Client: The target is the bacterial cell division protein ZapA, possibly just one domain of it: MSSRVELTLLGQTLTVRTEASEGYVRTLARYLETRVATLHESGVQDPSKALLLAALDITDELFRAREDKDKTAGDVGARLGALLTLLEQATPKPP

The starting binder is a nanobody: EVQLVESGGGLVQAGGSLRLSCVASGITVEDSYLAWYRQPPGNERDWVATIGTLLTYYADSVKGRFTVSRDNAKNTLYLQMNSLEPEDTATYYCWDYPNNIWGQGTLVTVSS

Structure prediction before any mutation:
Amino acid sequence: MSSRVELTLLGQTLTVRTEASEGYVRTLARYLETRVATLHESGVQDPSKALLLAALDITDELFRAREDKDKTAGDVGARLGALLTLLEQATPKPP
Amino acid sequence: EVQLVESGGGLVQAGGSLRLSCVASGITVEDSYLAWYRQPPGNERDWVATIGTLLTYYADSVKGRFTVSRDNAKNTLYLQMNSLEPEDTATYYCWDYPNNIWGQGTLVTVSS
């Protein structure tokens, strides 16, 4: 059974369908936002570049964590890629 | 169309305080991911602070002195600057992350 979590992340309103708790989803969102914000301090100002670099950083972190436990890197990496594609700028609501 | 208009800049003595405003239209500040940047004379634009719906972030150089806040009723972003130093002299810009829109800036000059 899945539920819908609505949140605003990086200025975009998202509805995430998940079996995870709302609190967990918000924890994931905060993690991503923190990574993007850290890149601003490092001089990465372009929004698309900042998001892509944050995604790469998190993916690298994931792959290294999986090498410590498990060799099934392909499946998780593909799902993360799909999620990061959903972070593309959504169409803003018309005024 | 998204527009950002900064105001509140001026001349202030070192140790003083100043509050900048960024009035937004075309977006709702409450739901936004907005930032303050500054461009010192003759230099590149540097990140100052970011406010998202989840957390607020500051450059190390301004932590403890600057505070970002929102006034949702006025659709306005603020930057409260305390304990100002001559190195804070710059044109300050408001920036909207998802649309990559900049305001025209407001000049802050800190004299010693």

Where does it sit?

Consultant: On a site made of ZapA's helical residues R26, A29, R30, E33, T34, V36, A37, H40, E41, P47 and L51, strand residues T8, L9 and Q12, and loop residues L10, G11, Q45 and D46. Numbering is sequential along each chain, not an antibody scheme. None of these binders has been made or tested, so structures and binding effects are all predictions.

Client: The first step is Y97H in the binder's CDR3. The tyrosine packs against target L10, V36, H40 and P47, and hydrogen-bonds to P47's backbone.

Consultant: The modelled interaction gets weaker, and no reliable pose emerges. Histidine is probably too short and polar to cover that largely hydrophobic patch.

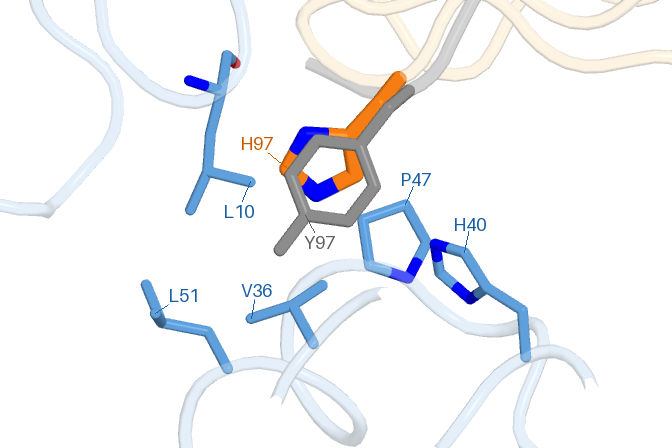
Y97H overlaid on the earlier pose near target L10, V36, H40 and P47, with the old side chain gray, the new one orange and target residues blue. These views use one predicted model apiece and draw its polar contacts as dashes; the description keeps to bonds found in a majority of the models.

Client: What about Y33Q in CDR1? This tyrosine lies against target L10, E33 and H40, with a hydrogen bond to H40.

Consultant: It comes out behind in the prediction, with its placement uncertain. Glutamine can hydrogen-bond but presumably cannot replace the ring's broad packing surface.

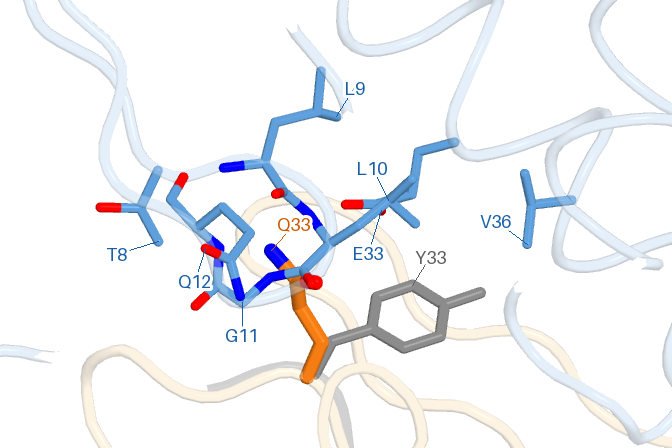
Y33Q overlaid on the earlier pose near target L10, G11 and E33.

Client: And W95Q, where the CDR3 tryptophan rests on target H40 and Q45?

Consultant: That is computed to be unfavorable, again without a trustworthy pose. The large, flat indole likely supplies packing that glutamine lacks.

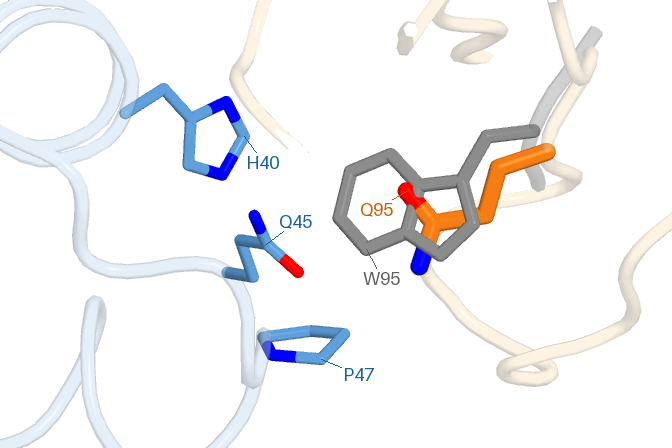
W95Q beside target H40, Q45 and P47.

Client: L54E changes a CDR2 leucine that packs on target A29, R30 and E33.

Consultant: The modelled interaction gets stronger, so this becomes the incumbent, the best design so far. E54 forms a salt bridge with target R30. That charge pairing seems to outweigh the loss of the leucine's packing, binder T53's packing on target T8, and binder L55's backbone hydrogen bond to target E33.

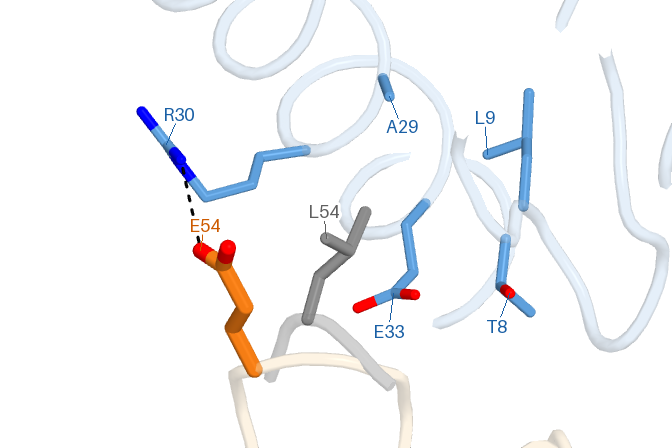
L54E near target A29, R30 and E33.

Client: Next is Y33T. In the incumbent, the tyrosine contacts target L10 and E33.

Consultant: It falls far behind in the prediction and has no dependable pose. Threonine is probably too small to span that gap and, like glutamine, has no ring.

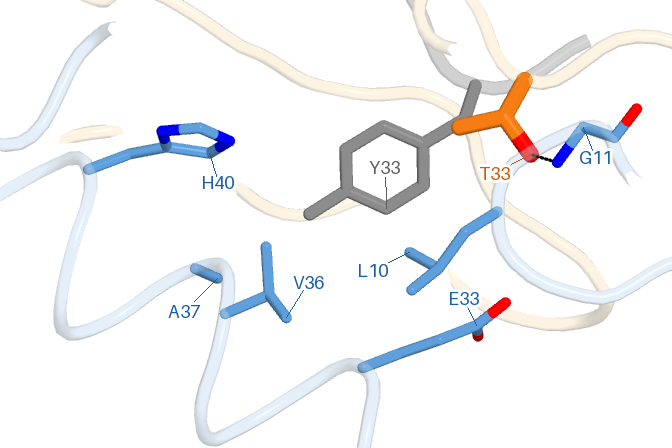
Y33T with target L10, E33 and H40.

Client: How does P98L fare? The CDR3 proline sits against target G11 and Q12.

Consultant: The modelled interaction gets much stronger, and the mutation is kept. L98 packs on target Q12. The contacts hardly explain so large a gain, though a bigger nonpolar side chain or a less constrained backbone may help.

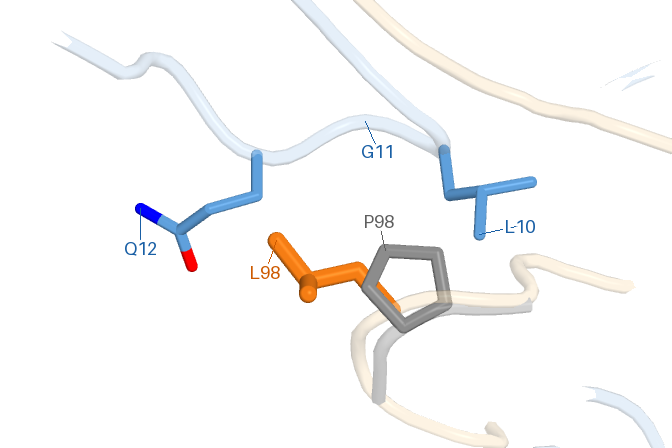
P98L next to target L10, G11 and Q12.

Client: Then E54A, replacing the glutamate paired with target R30?

Consultant: It is computed to be strongly unfavorable. A54 makes no consistent contact with the target, suggesting that, in this version of the loop, the salt bridge is an important hold on the helix.

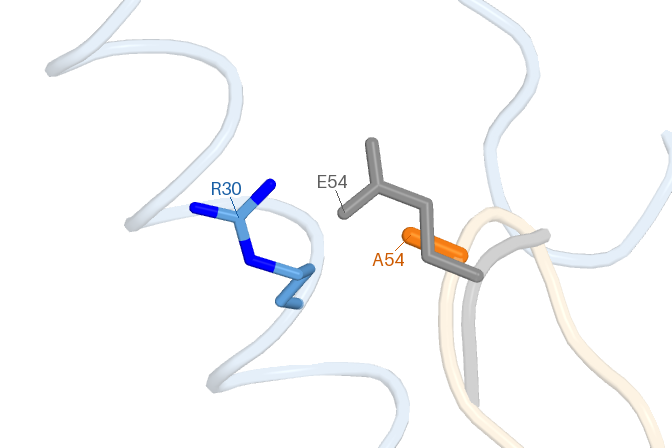
E54A beside target R30.

Client: D31H alters a CDR1 aspartate that only grazes target T8 and G11.

Consultant: The prediction is essentially unchanged, and the incumbent stays. Histidine skims the same residues, so the position appears peripheral.

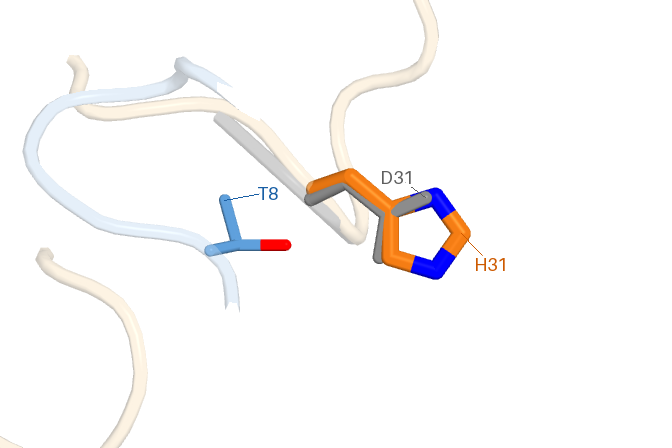
D31H near target T8.

Client: What of Y57E in CDR2? The tyrosine packs on target E33, T34 and A37, and hydrogen-bonds to E33 and T34.

Consultant: The modelled interaction weakens. E57 keeps only the packing on A37. Binder L55 settles against target E33 and T34, but binder T53 loses its backbone hydrogen bond to E33. Putting a carboxylate where a hydroxyl met an acidic target residue probably adds repulsion.

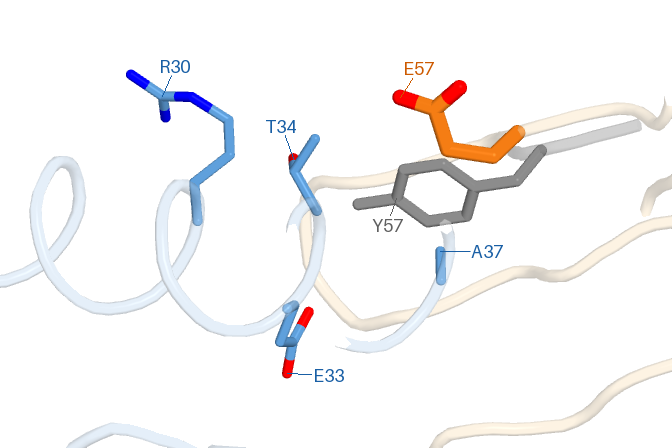
Y57E among target R30, E33, T34 and A37.

Client: Y97R replaces the tyrosine that covers target L10, V36, H40 and P47 and bonds to P47's backbone.

Consultant: It comes out far behind in the prediction, with no convincing pose. Arginine has the reach, but its flexible, charged side chain likely suits this nonpolar patch poorly.

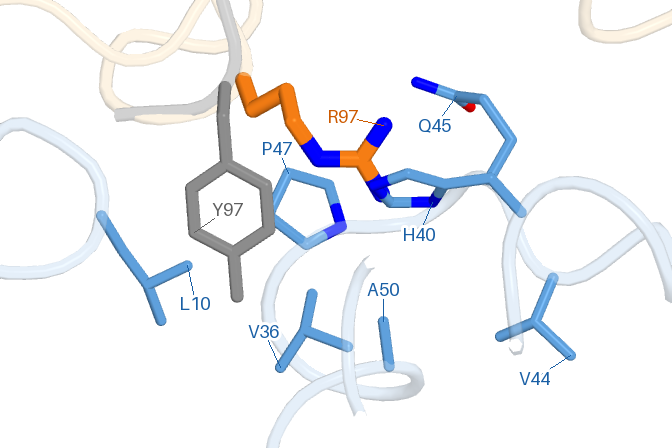
Y97R overlaid on the earlier pose near target L10, V36, H40 and P47.

Client: And L98Q, at the leucine lying against target Q12?

Consultant: The modelled interaction gets much weaker. Glutamine still packs on Q12, so the contacts don't explain the drop. It also lacks proline's constraint, which hints that leucine's advantage involves its nonpolar side chain and not just backbone freedom.

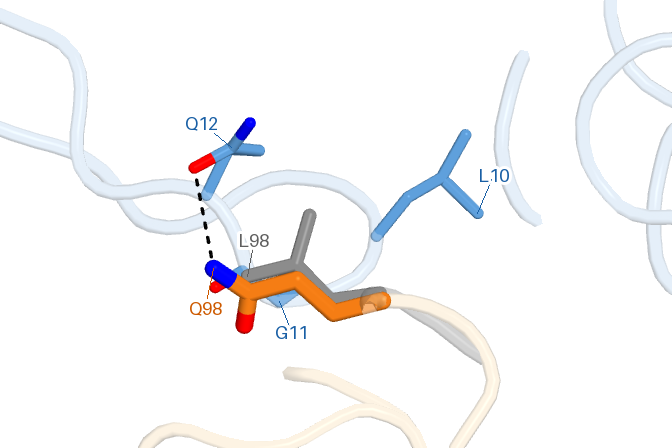
L98Q next to target L10, G11 and Q12.

Client: L55G removes a CDR2 side chain that now just brushes target R30, E33 and T34.

Consultant: That is computed to be favorable and gives a new incumbent. G55's backbone hydrogen-bonds to target E33. Binder E54 switches its salt bridge from target R30 to R26 and packs on A29, while binder T53 regains its packing on target T8. Binder Y57 loses its hydrogen bond to target T34, and binder Y97 its contact with target V36. Glycine plausibly lets the loop settle more snugly on the helix.

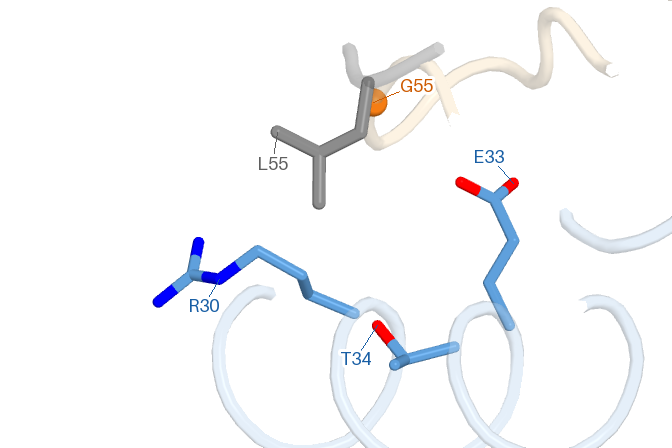
L55G beside target R30, E33 and T34.

Client: Now Y57F. The tyrosine packs on target E33, T34 and A37 and hydrogen-bonds to E33.

Consultant: The prediction puts it far behind. Phenylalanine keeps the packing, and binder W47 gains contact with target A37, but the hydroxyl's bond is gone. So are binder Y33's hydrogen bonds to target H40 and the A37 backbone, and binder T53's backbone bond to target E33. The hydroxyl seems to steady a wider polar network.

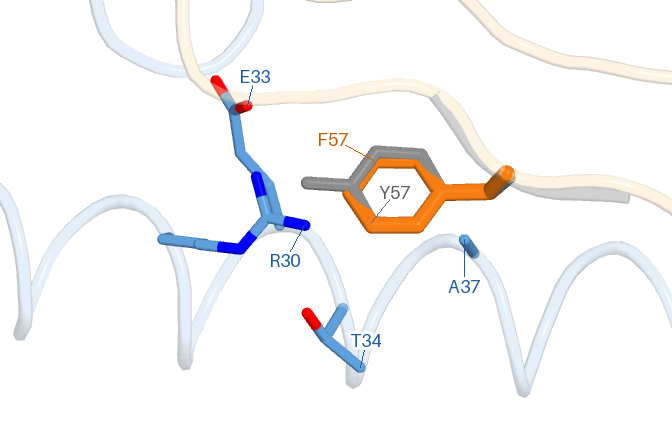
Y57F among target R30, E33, T34 and A37.

Client: How about W95M? The tryptophan currently touches target H40, Q45 and P47.

Consultant: The modelled interaction gets weaker. M95 finds no lasting contact. Binder Y33 loses its bond to the target's A37 backbone, and binder Y97 loses both its packing on target L10 and its bond to P47's backbone. With glutamine also behind, the indole's size and shape seem to matter, perhaps by supporting its neighbors.

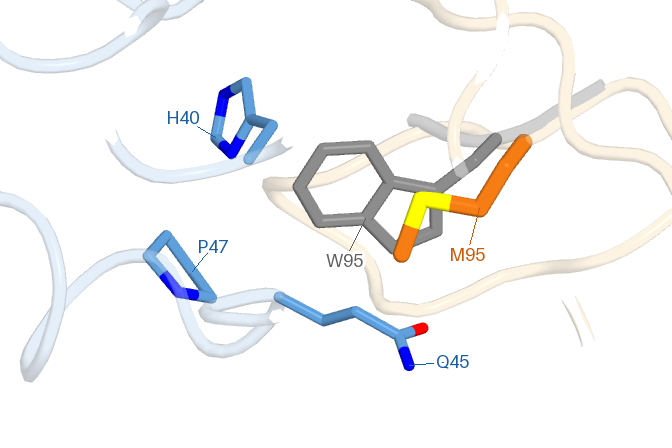
W95M beside target H40, Q45 and P47.

Client: Y58K changes a CDR2 tyrosine that scarcely reaches target E41.

Consultant: It comes out level in the prediction and is not kept. Lysine hardly reaches E41 either, so the opposite charges are probably too distant to help.

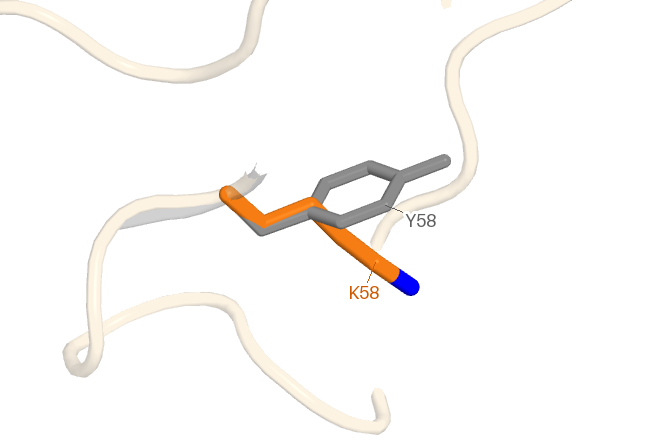
Y58K, with no target residue close enough to be drawn.

Client: What does E54A do alongside G55? The glutamate now pairs with target R26, packs on A29, R30 and E33, and bonds to E33 through its backbone.

Consultant: This time the modelled interaction barely changes, and the incumbent keeps E54. Alanine packs on target R30 and preserves the backbone bond to E33. With G55, backbone contacts apparently hold the loop, making the salt bridge dispensable. The same mutation can therefore cost a lot or almost nothing, depending on its neighbor.

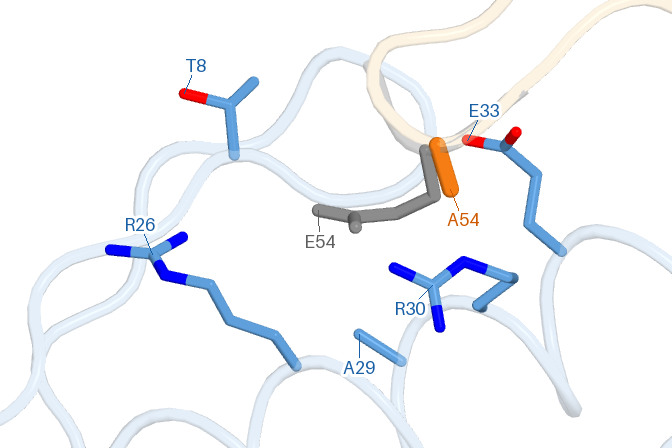
E54A near target R26, A29, R30 and E33.

Client: And D31N, at the aspartate skimming target T8 and G11?

Consultant: It is computed to be about neutral, so D31 stays. Asparagine remains at the margin, and binder W47 picks up packing on target A37. As with histidine, losing the negative charge seems to matter little.

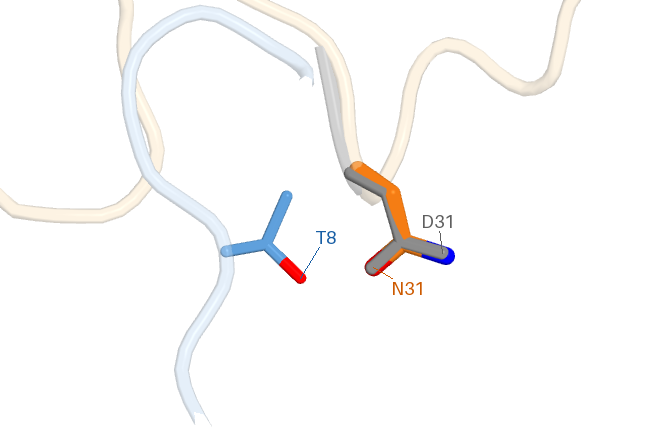
D31N near target T8.

Client: Y97I swaps out the tyrosine that packs on target L10, H40 and P47 and bonds to P47's backbone.

Consultant: The modelled interaction becomes much weaker, and the pose is unresolved. Taken with histidine and arginine, isoleucine suggests that hydrophobicity alone is insufficient. The site seems to favor a long aromatic side chain tipped with a hydrogen-bond donor.

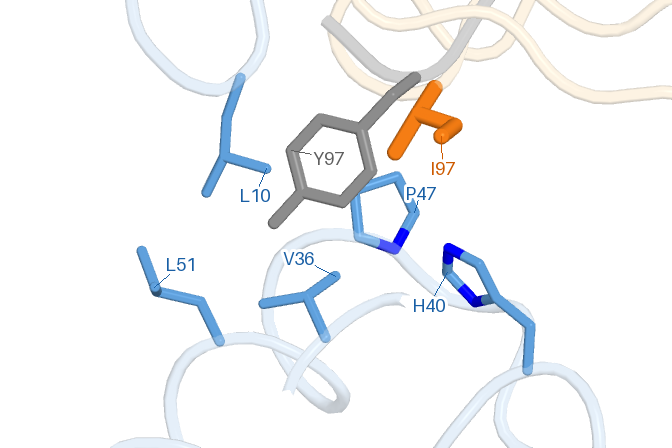
Y97I overlaid on the earlier pose near target L10, V36, H40 and P47.

Client: What about Y57E with G55 in place? The tyrosine still packs on target E33, T34 and A37 and hydrogen-bonds to E33.

Consultant: It is computed to be strongly unfavorable, now without a credible pose. Repulsion from target E33 remains a likely cause, and the absence of binder L55, which took up some packing before, may explain the larger cost.

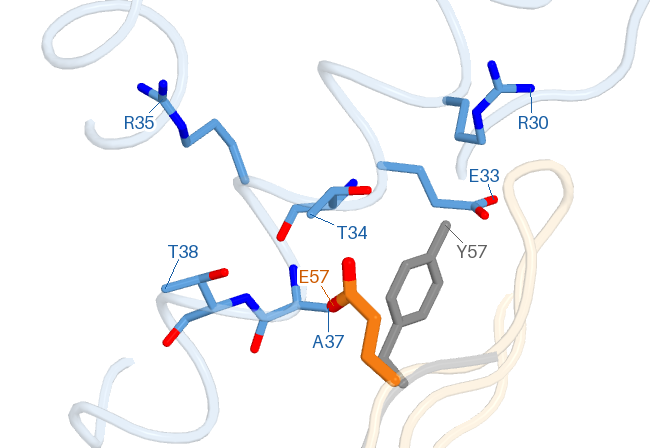
Y57E overlaid on the earlier pose near target E33, T34 and A37.

Client: Which design is best overall?

Consultant: The one carrying L54E+L55G+P98L. It comes out far ahead of the start in the prediction, with a confidently modelled interface. Its sequence is: EVQLVESGGGLVQAGGSLRLSCVASGITVEDSYLAWYRQPPGNERDWVATIGTEGTYYADSVKGRFTVSRDNAKNTLYLQMNSLEPEDTATYYCWDYLNNIWGQGTLVTVSS

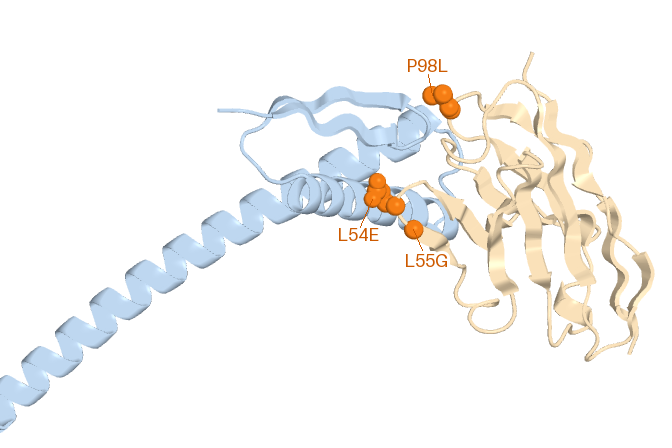
The final complex, with the target pale blue, the binder pale orange and the side chains that differ from the start as orange spheres.

Client: So what does this target want from a binder?

Consultant: The predictions favor an aromatic core around target H40: binder Y33 and Y97 reaching target L10, Y97 also bonding to the target's P47 backbone, and binder W95 against target Q45 and P47. They favor tyrosine at binder position 57, its hydroxyl bonded to target E33, and leucine at binder position 98, beside target G11 and Q12.

In CDR2, they favor glycine at 55, with the loop's backbone bonded to target E33. Glutamate at binder position 54 pairs with target R26 or R30, though it matters little once G55 is present. Binder positions 31 and 58 tolerate the substitutions tried.

They disfavor giving up the aromatic side chains at binder positions 33, 95 and 97, removing the hydroxyl or adding an acid at 57, and putting polar glutamine at 98.